Interviewer: The target is a DUF721 domain-containing protein from Bacteroidota: MYKKKNPHPASIRKSEATPLGQVINEMFDAYHLNRKVDQTQVVNLWPKIMGKAIASRTKGVFMKDSKLFVTVESSALKQELHMSKERIIYLFREELGKEVVKEIVLL

The starting minibinder is: SKYITAKEMEEAVKLYIKYAKRAIKKGKLTPEEAEDDLSKLIEMYNFAKNHPDEFRVPRYLLKKFKENLN

Predicted starting complex, target first:
């Protein structure tokens, strides 16, 4: 049985959208760009905010929504960061001038 | 303020539903286009509700949205 692949109608480019659909697309583009920029800034700032010692012991950092997921080398560091979560969120807010990180999830 | 609020996004969703029903009846909008538009508005509304400080869509776009409802 052959698998037939047709473009999904919802994937049609916005150049053919209604005038209202075009405005919705402008809103959506602004929304996505601002989200990606803010999330990238947080990840890039981790070493500055936390310092070299913690950054060198961090295996990975990523954002999903307003949650900052952090993987660290040891249970002792994980516990130390767990006790400092509110301070870390504050430091990001002070550095960015807005609250992009609302929660820290230690993996 | 400078940016569209979650409450204004909720209103925009409701206004779009009313618009889309009329536009589909008139043949000016397909159900598929309406579903795509509505999914974007709902995603933005849910994000604005849960992450109000990160939802930065300029208010002038809300004005444009309302101007195109008729």
């Amino acid at each position: 049985m052959y698998k037939k692949k047709n473009p999904h109608p919802a994937s049609i480019r916005k150049s053919e959208a209604t005038p209202l659909g075009q405005v919705i697309n402008e809103m959506f583009d602004a929304y996505h760009l601002n989200r990606k920029v803010d999330q990238t800034q947080v990840v890039n700032l981790w070493p500055k905010i936390m310092g070299k010692a913690i950054a060198s012991r961090t295996k990975g950092v990523f954002m999903k929504d307003s949650k900052l997921f952090v993987t660290v080398e040891s249970s002792a560091l994980k516990q130390e960061l767990h006790m400092s979560k509110e301070r870390i969120i504050y430091l990001f807010r002070e550095e960015l001038g807005k609250e992009v990180v609302k929660e820290i999830v230690l993996l | 303020s400078k940016y569209i609020t979650a409450k204004e996004m909720e209103e925009a969703v409701k206004l779009y539903i009313k618009y889309a029903k009329r536009a589909i009846k008139k043949g000016k909008l397909t159900p598929e286009e309406a579903e795509d538009d509505l999914s974007k508005l709902i995603e933005m509304y849910n994000f604005a509700k849960n992450h109000p400080d990160e939802f930065r869509v300029p208010r002038y776009l809300l004005k444009k949205f309302k101007e195109n409802l008729n």

Every structure and outcome here is a computational prediction, with nothing measured in an assay.

How does the K28E/N68S variant bind compared with the starting design?

Designer: It is predicted to bind about equally well. Binder residue 28 only grazes target Thr18 with either charge. In the binder's third helix, Ser68 keeps Asn68's contact with target Leu20 but loses Pro19, apparently at little cost. Neither replacement is kept.

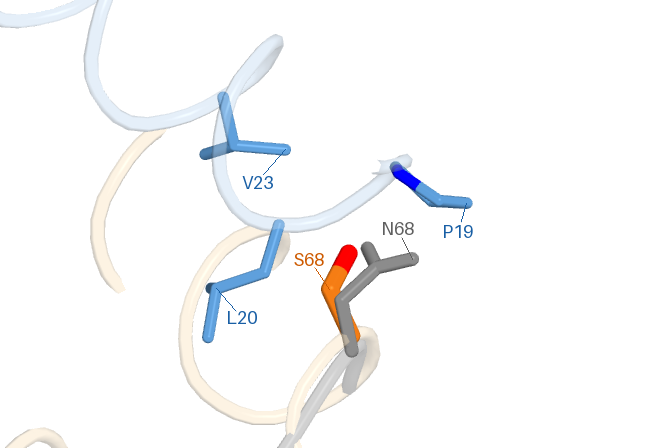
N68S beside target Pro19, Leu20 and Val23, with the old side chain gray, the new one orange and target residues blue. Dashes in these pictures mark polar contacts in a single prediction; the text goes by what most predictions agree on, which may be fewer bonds.

Interviewer: Is the binder improved by L41V/F65Y?

Designer: It appears not; predicted binding hardly changes. The smaller Val41 still meets target Ile24, and Tyr65 covers target Leu20, Ile24 and Met27 as phenylalanine does. The hydrophobic contacts persist, and the starting design stays.

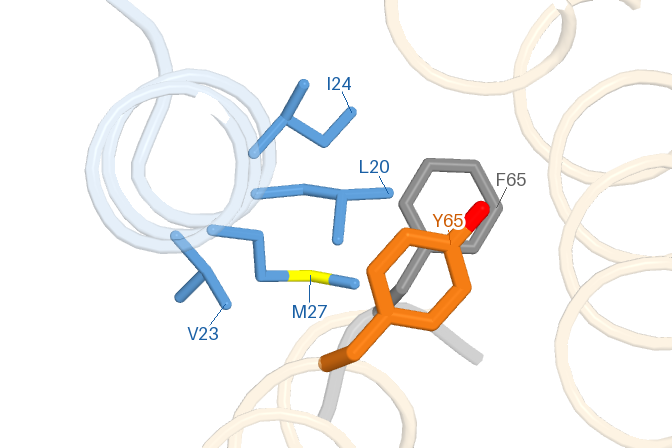
F65Y with target Leu20, Val23, Ile24 and Met27.

Interviewer: Is D37E/K40R likely to hurt the interaction?

Designer: No, it is expected to stay about the same. Both replacements preserve charge in the binder's second helix. Glu37 still rests against target Ile24, while Arg40 gives up that contact but retains target Phe28 and the hydrogen bond to Asn25. Neither is adopted.

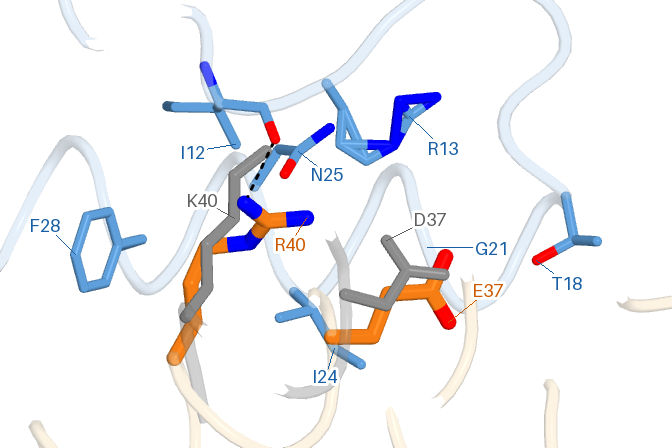
D37E/K40R with target Arg13, Ile24, Asn25 and Phe28.

Interviewer: I need a binder at least as good as the best design so far. Does K64Q/F65Y clear that bar?

Designer: Yes, it roughly matches it in the predictions, without displacing it. Neutral Gln64 loses lysine's salt bridge to target Glu26 but still lies against Val23, and Tyr65 again preserves phenylalanine's contacts. That suggests the bridge is dispensable.

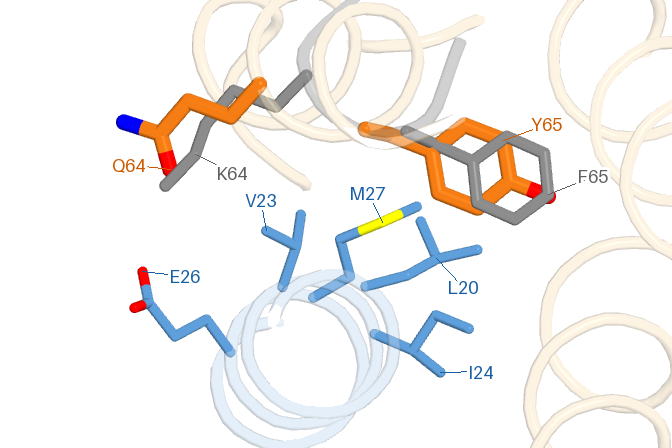
K64Q/F65Y with target Leu20, Val23, Ile24, Glu26 and Met27.

Interviewer: What is your verdict on H51N/N68S: a help, a hindrance or neither?

Designer: Neither, as modelled. In a binder loop, Asn51 loses histidine's hydrogen bond to target Ser66, and Ser68 again lets go of target Pro19. Binder Glu54 gains a hydrogen bond to the backbone of target Val100, which may compensate. The pair is set aside.

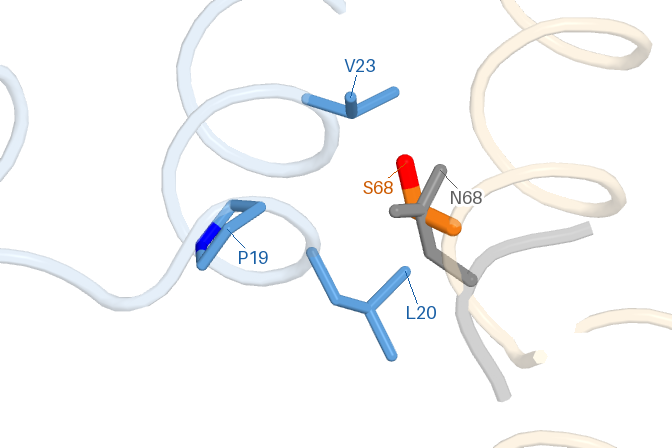
N68S with target Pro19, Leu20 and Val23.

Interviewer: How does D36E/M44W bind compared with the best design so far?

Designer: It is predicted to bind more weakly, so it is dropped. Trp44 touches target Met27, Phe28 and Tyr31, as methionine does, but binder Met9 loses target Met27, and binder Tyr16 and Lys40 lose target Ile24. Glu36, at a position previously out of contact, brushes target Arg13, which gains salt bridges to binder Glu33 and Asp37. The bulky indole may disrupt the surrounding packing, though this trial doesn't isolate it.

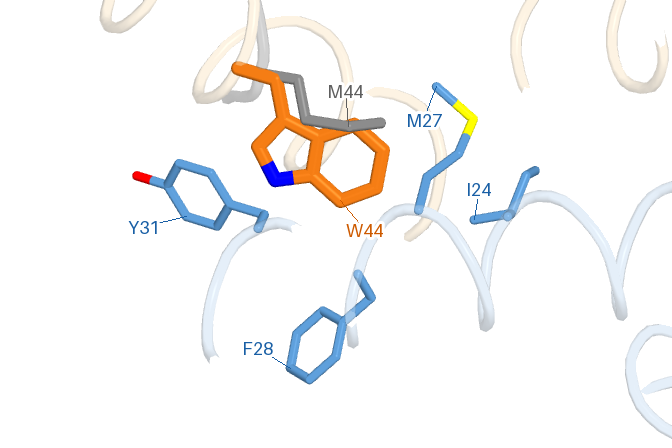
M44W with target Ile24, Met27, Phe28 and Tyr31.

Interviewer: Does Y19F/H51Y improve the binder?

Designer: Apparently not; computed binding is about level. Phe19 keeps the contact with target Leu20, so tyrosine's hydroxyl seems unnecessary there. Tyr51 trades a hydrogen bond to target Ser66 for packing against Ser66 and Lys102. The starting design stands.

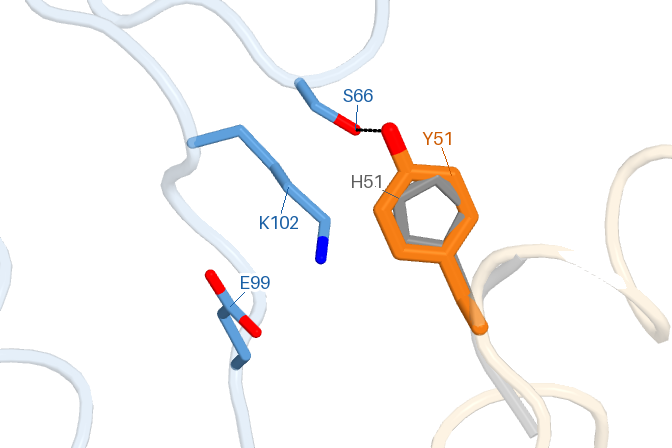
H51Y with target Ser66, Glu99 and Lys102.

Interviewer: Is K28T/K64L likely to harm binding?

Designer: No, predicted binding stays much the same. Thr28, like lysine, only skims target Thr18. Leu64 keeps target Val23 without the salt bridge to Glu26, so its nonpolar side chain plausibly stands in for lysine's hydrocarbon stem. Neither is carried forward.

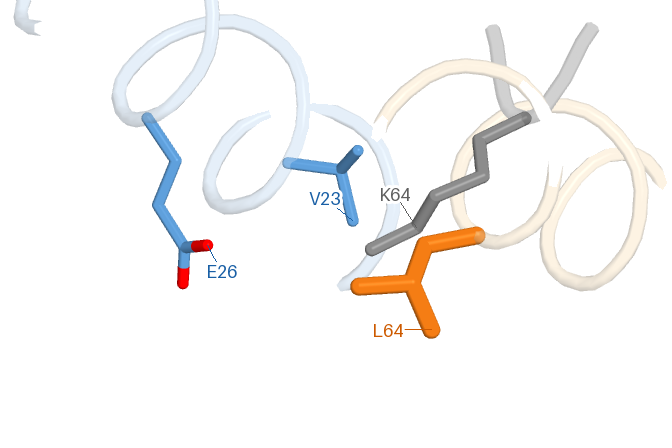
K64L with target Val23 and Glu26.

Interviewer: Is N46E/R56E at least as good as the best design so far?

Designer: Yes, it is a predicted match, though it isn't kept. Binder residue 46 has no stable target contact either way. Glu56 loses arginine's salt bridge to target Asp38 but also its likely repulsion from target Lys98, and these may cancel. The backbone hydrogen bond with target Asn34 survives.

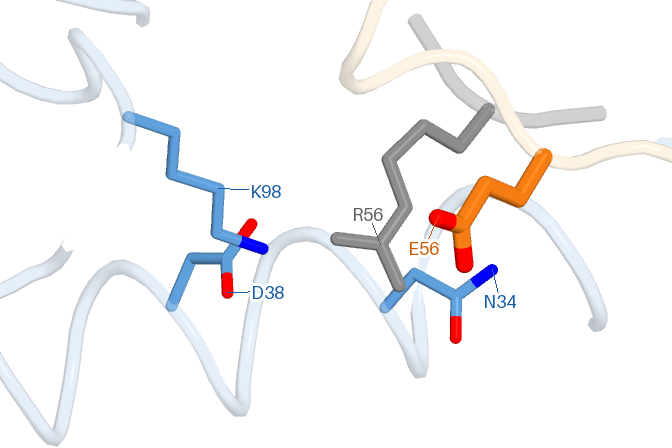
R56E with target Asn34, Asp38 and Lys98.

Interviewer: Is D36H/F65L a help, a hindrance or neither?

Designer: Neither, by prediction. Unlike aspartate, His36 reaches target Ile12 and hydrogen-bonds to Glu16, while binder Glu33 and Asp37 pick up contacts nearby. Leu65 keeps target Ile24 and Met27 and swaps Leu20 for Val23. The added contacts bring no evident net benefit, so the starting design remains.

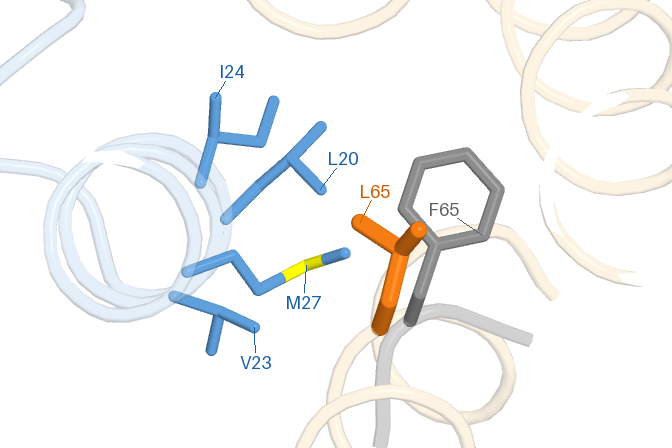
F65L with target Leu20, Val23, Ile24 and Met27.

Interviewer: Describe how E32S/F65M binds compared with the best design so far.

Designer: It is modelled as binding about equally well. Binder residue 32 stays off the interface. Of phenylalanine's partners, Met65 retains only target Met27, but binder Leu69 now settles against target Leu20, perhaps making up the difference. Neither replacement stays.

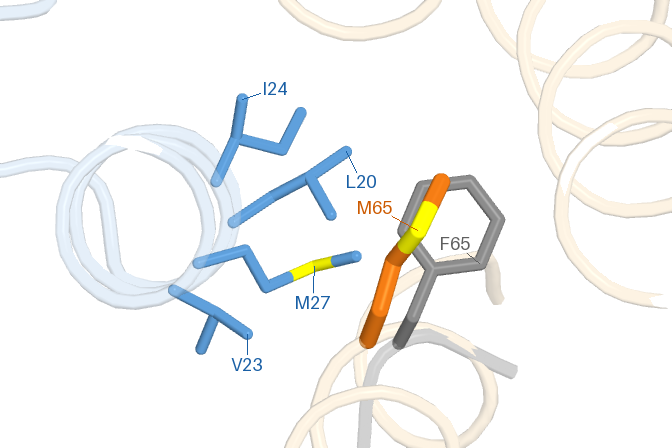
F65M with target Leu20, Val23, Ile24 and Met27.

Interviewer: Is the binder improved by Y19M/L69K?

Designer: It seems not; the prediction barely moves. Met19 takes over tyrosine's packing against target Leu20, suggesting that a ring is optional. Binder residue 69 only grazes that same leucine before and after. This pair is also left behind.

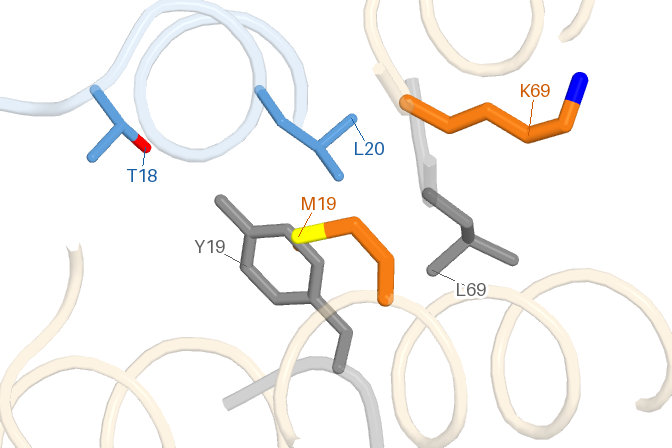
Y19M/L69K with target Thr18 and Leu20.

Interviewer: Is M44R/R56D likely to hurt the interaction?

Designer: Yes, it is predicted to hurt badly, and is discarded. The complex can't be modelled reliably, so the new contacts are unknown. Binder Met44 normally sits among target Met27, Phe28 and Tyr31, where burying a charge should be costly. Since binder position 56 tolerates glutamate despite losing its bridge to target Asp38, Arg44 is the likelier cause, but that is an inference.

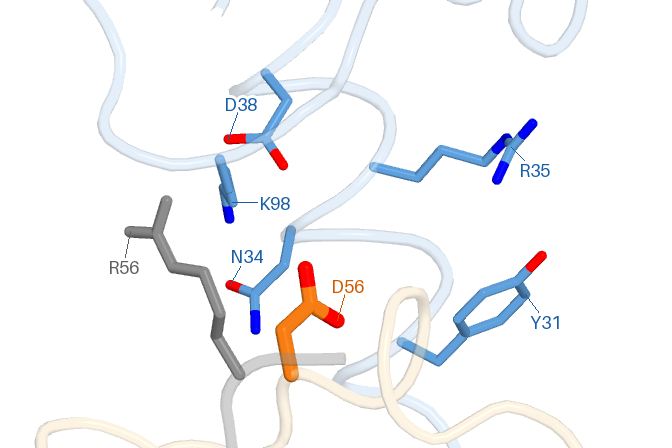
R56D with target Tyr31, Asn34, Arg35, Asp38 and Lys98.

Interviewer: Does V13I/E54S clear the bar set by the best design so far?

Designer: Yes, and it is predicted to surpass it, so both replacements are carried forward. Ile13, like valine, makes no lasting target contact. Ser54 gives up glutamate's hydrogen bond to target Ser66 and most of its contact with Val100, while binder Asn50 gains a backbone hydrogen bond with target Lys102. Removing a negative charge near target Asp38 and Glu99 may help, or isoleucine may improve the binder's internal packing. This trial can't separate the two.

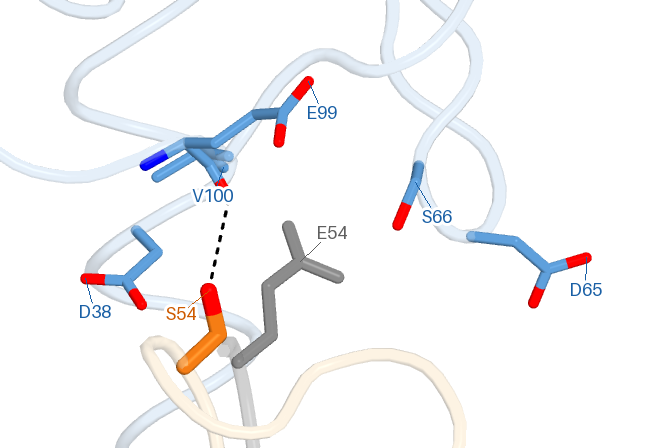
E54S with target Asp38, Asp65, Ser66, Glu99 and Val100.

Interviewer: On top of that, is K28E/H51N a help, a hindrance or neither?

Designer: A predicted help, making this the best design so far. Glu28 still only brushes target Thr18. Asn51 loses histidine's hydrogen bond to target Ser66 and its packing against Lys102, and binder Glu43 loses a salt bridge to target Arg35. These contacts don't explain the gain. Each replacement makes little difference alongside N68S in the starting design, so context may matter.

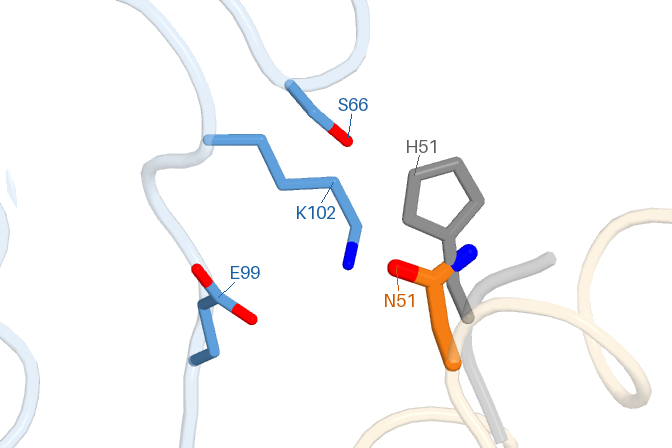
H51N with target Ser66, Glu99 and Lys102.

Interviewer: How does Y19R/S54K bind compared with that design?

Designer: It is predicted to bind far more weakly, and isn't kept. Arg19 largely loses the packing against target Leu20 that tyrosine, phenylalanine and methionine all supply. Lys54, like serine, makes only glancing contacts around target Asp38, Glu99 and Val100. Lost hydrophobic packing is the more plausible explanation, although the lysine could contribute.

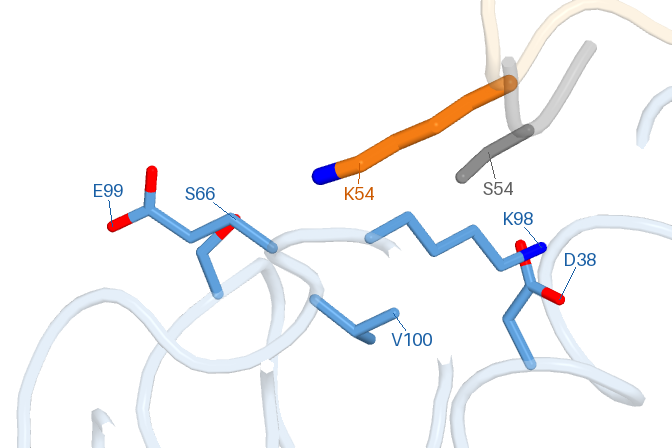
S54K with target Asp38, Ser66, Lys98, Glu99 and Val100.

Interviewer: Which design is best overall?

Designer: The one carrying V13I/K28E/H51N/E54S, which has a confidently modelled interface and is predicted to be far better than the start: SKYITAKEMEEAIKLYIKYAKRAIKKGELTPEEAEDDLSKLIEMYNFAKNNPDSFRVPRYLLKKFKENLN

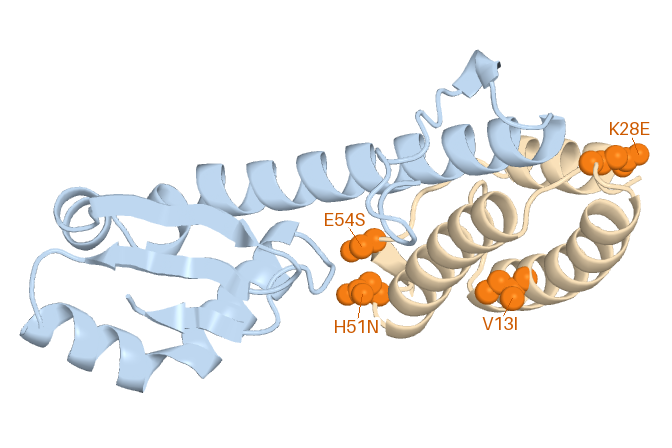
The whole final complex, with the target pale blue, the binder pale orange and the side chains of V13I/K28E/H51N/E54S as orange spheres.

Interviewer: What does this target want from a binder?

Designer: The predictions favor nonpolar cover for the target's helical face of Leu20, Ile24, Met27, Phe28 and Tyr31. Binder Met9, Tyr16, Tyr19, Leu41, Met44, Phe47, Phe55, Val57, Leu61 and Phe65 supply most of it, while binder Lys40 and Glu43 add hydrogen bonds to target Asn25 and Tyr31.

On the binder, methionine is favored at 44 and an aromatic residue or methionine at 19, whereas 65 accepts phenylalanine, tyrosine, leucine or methionine. The best combination has small, neutral, polar residues at 51 and 54, together with Ile13 and Glu28. Salt bridges from 56 and 64 appear optional. With the caution that every replacement comes paired with another, the predictions argue against tryptophan or arginine at 44 and arginine at 19, which bring extra bulk or charge to the target's hydrophobic face.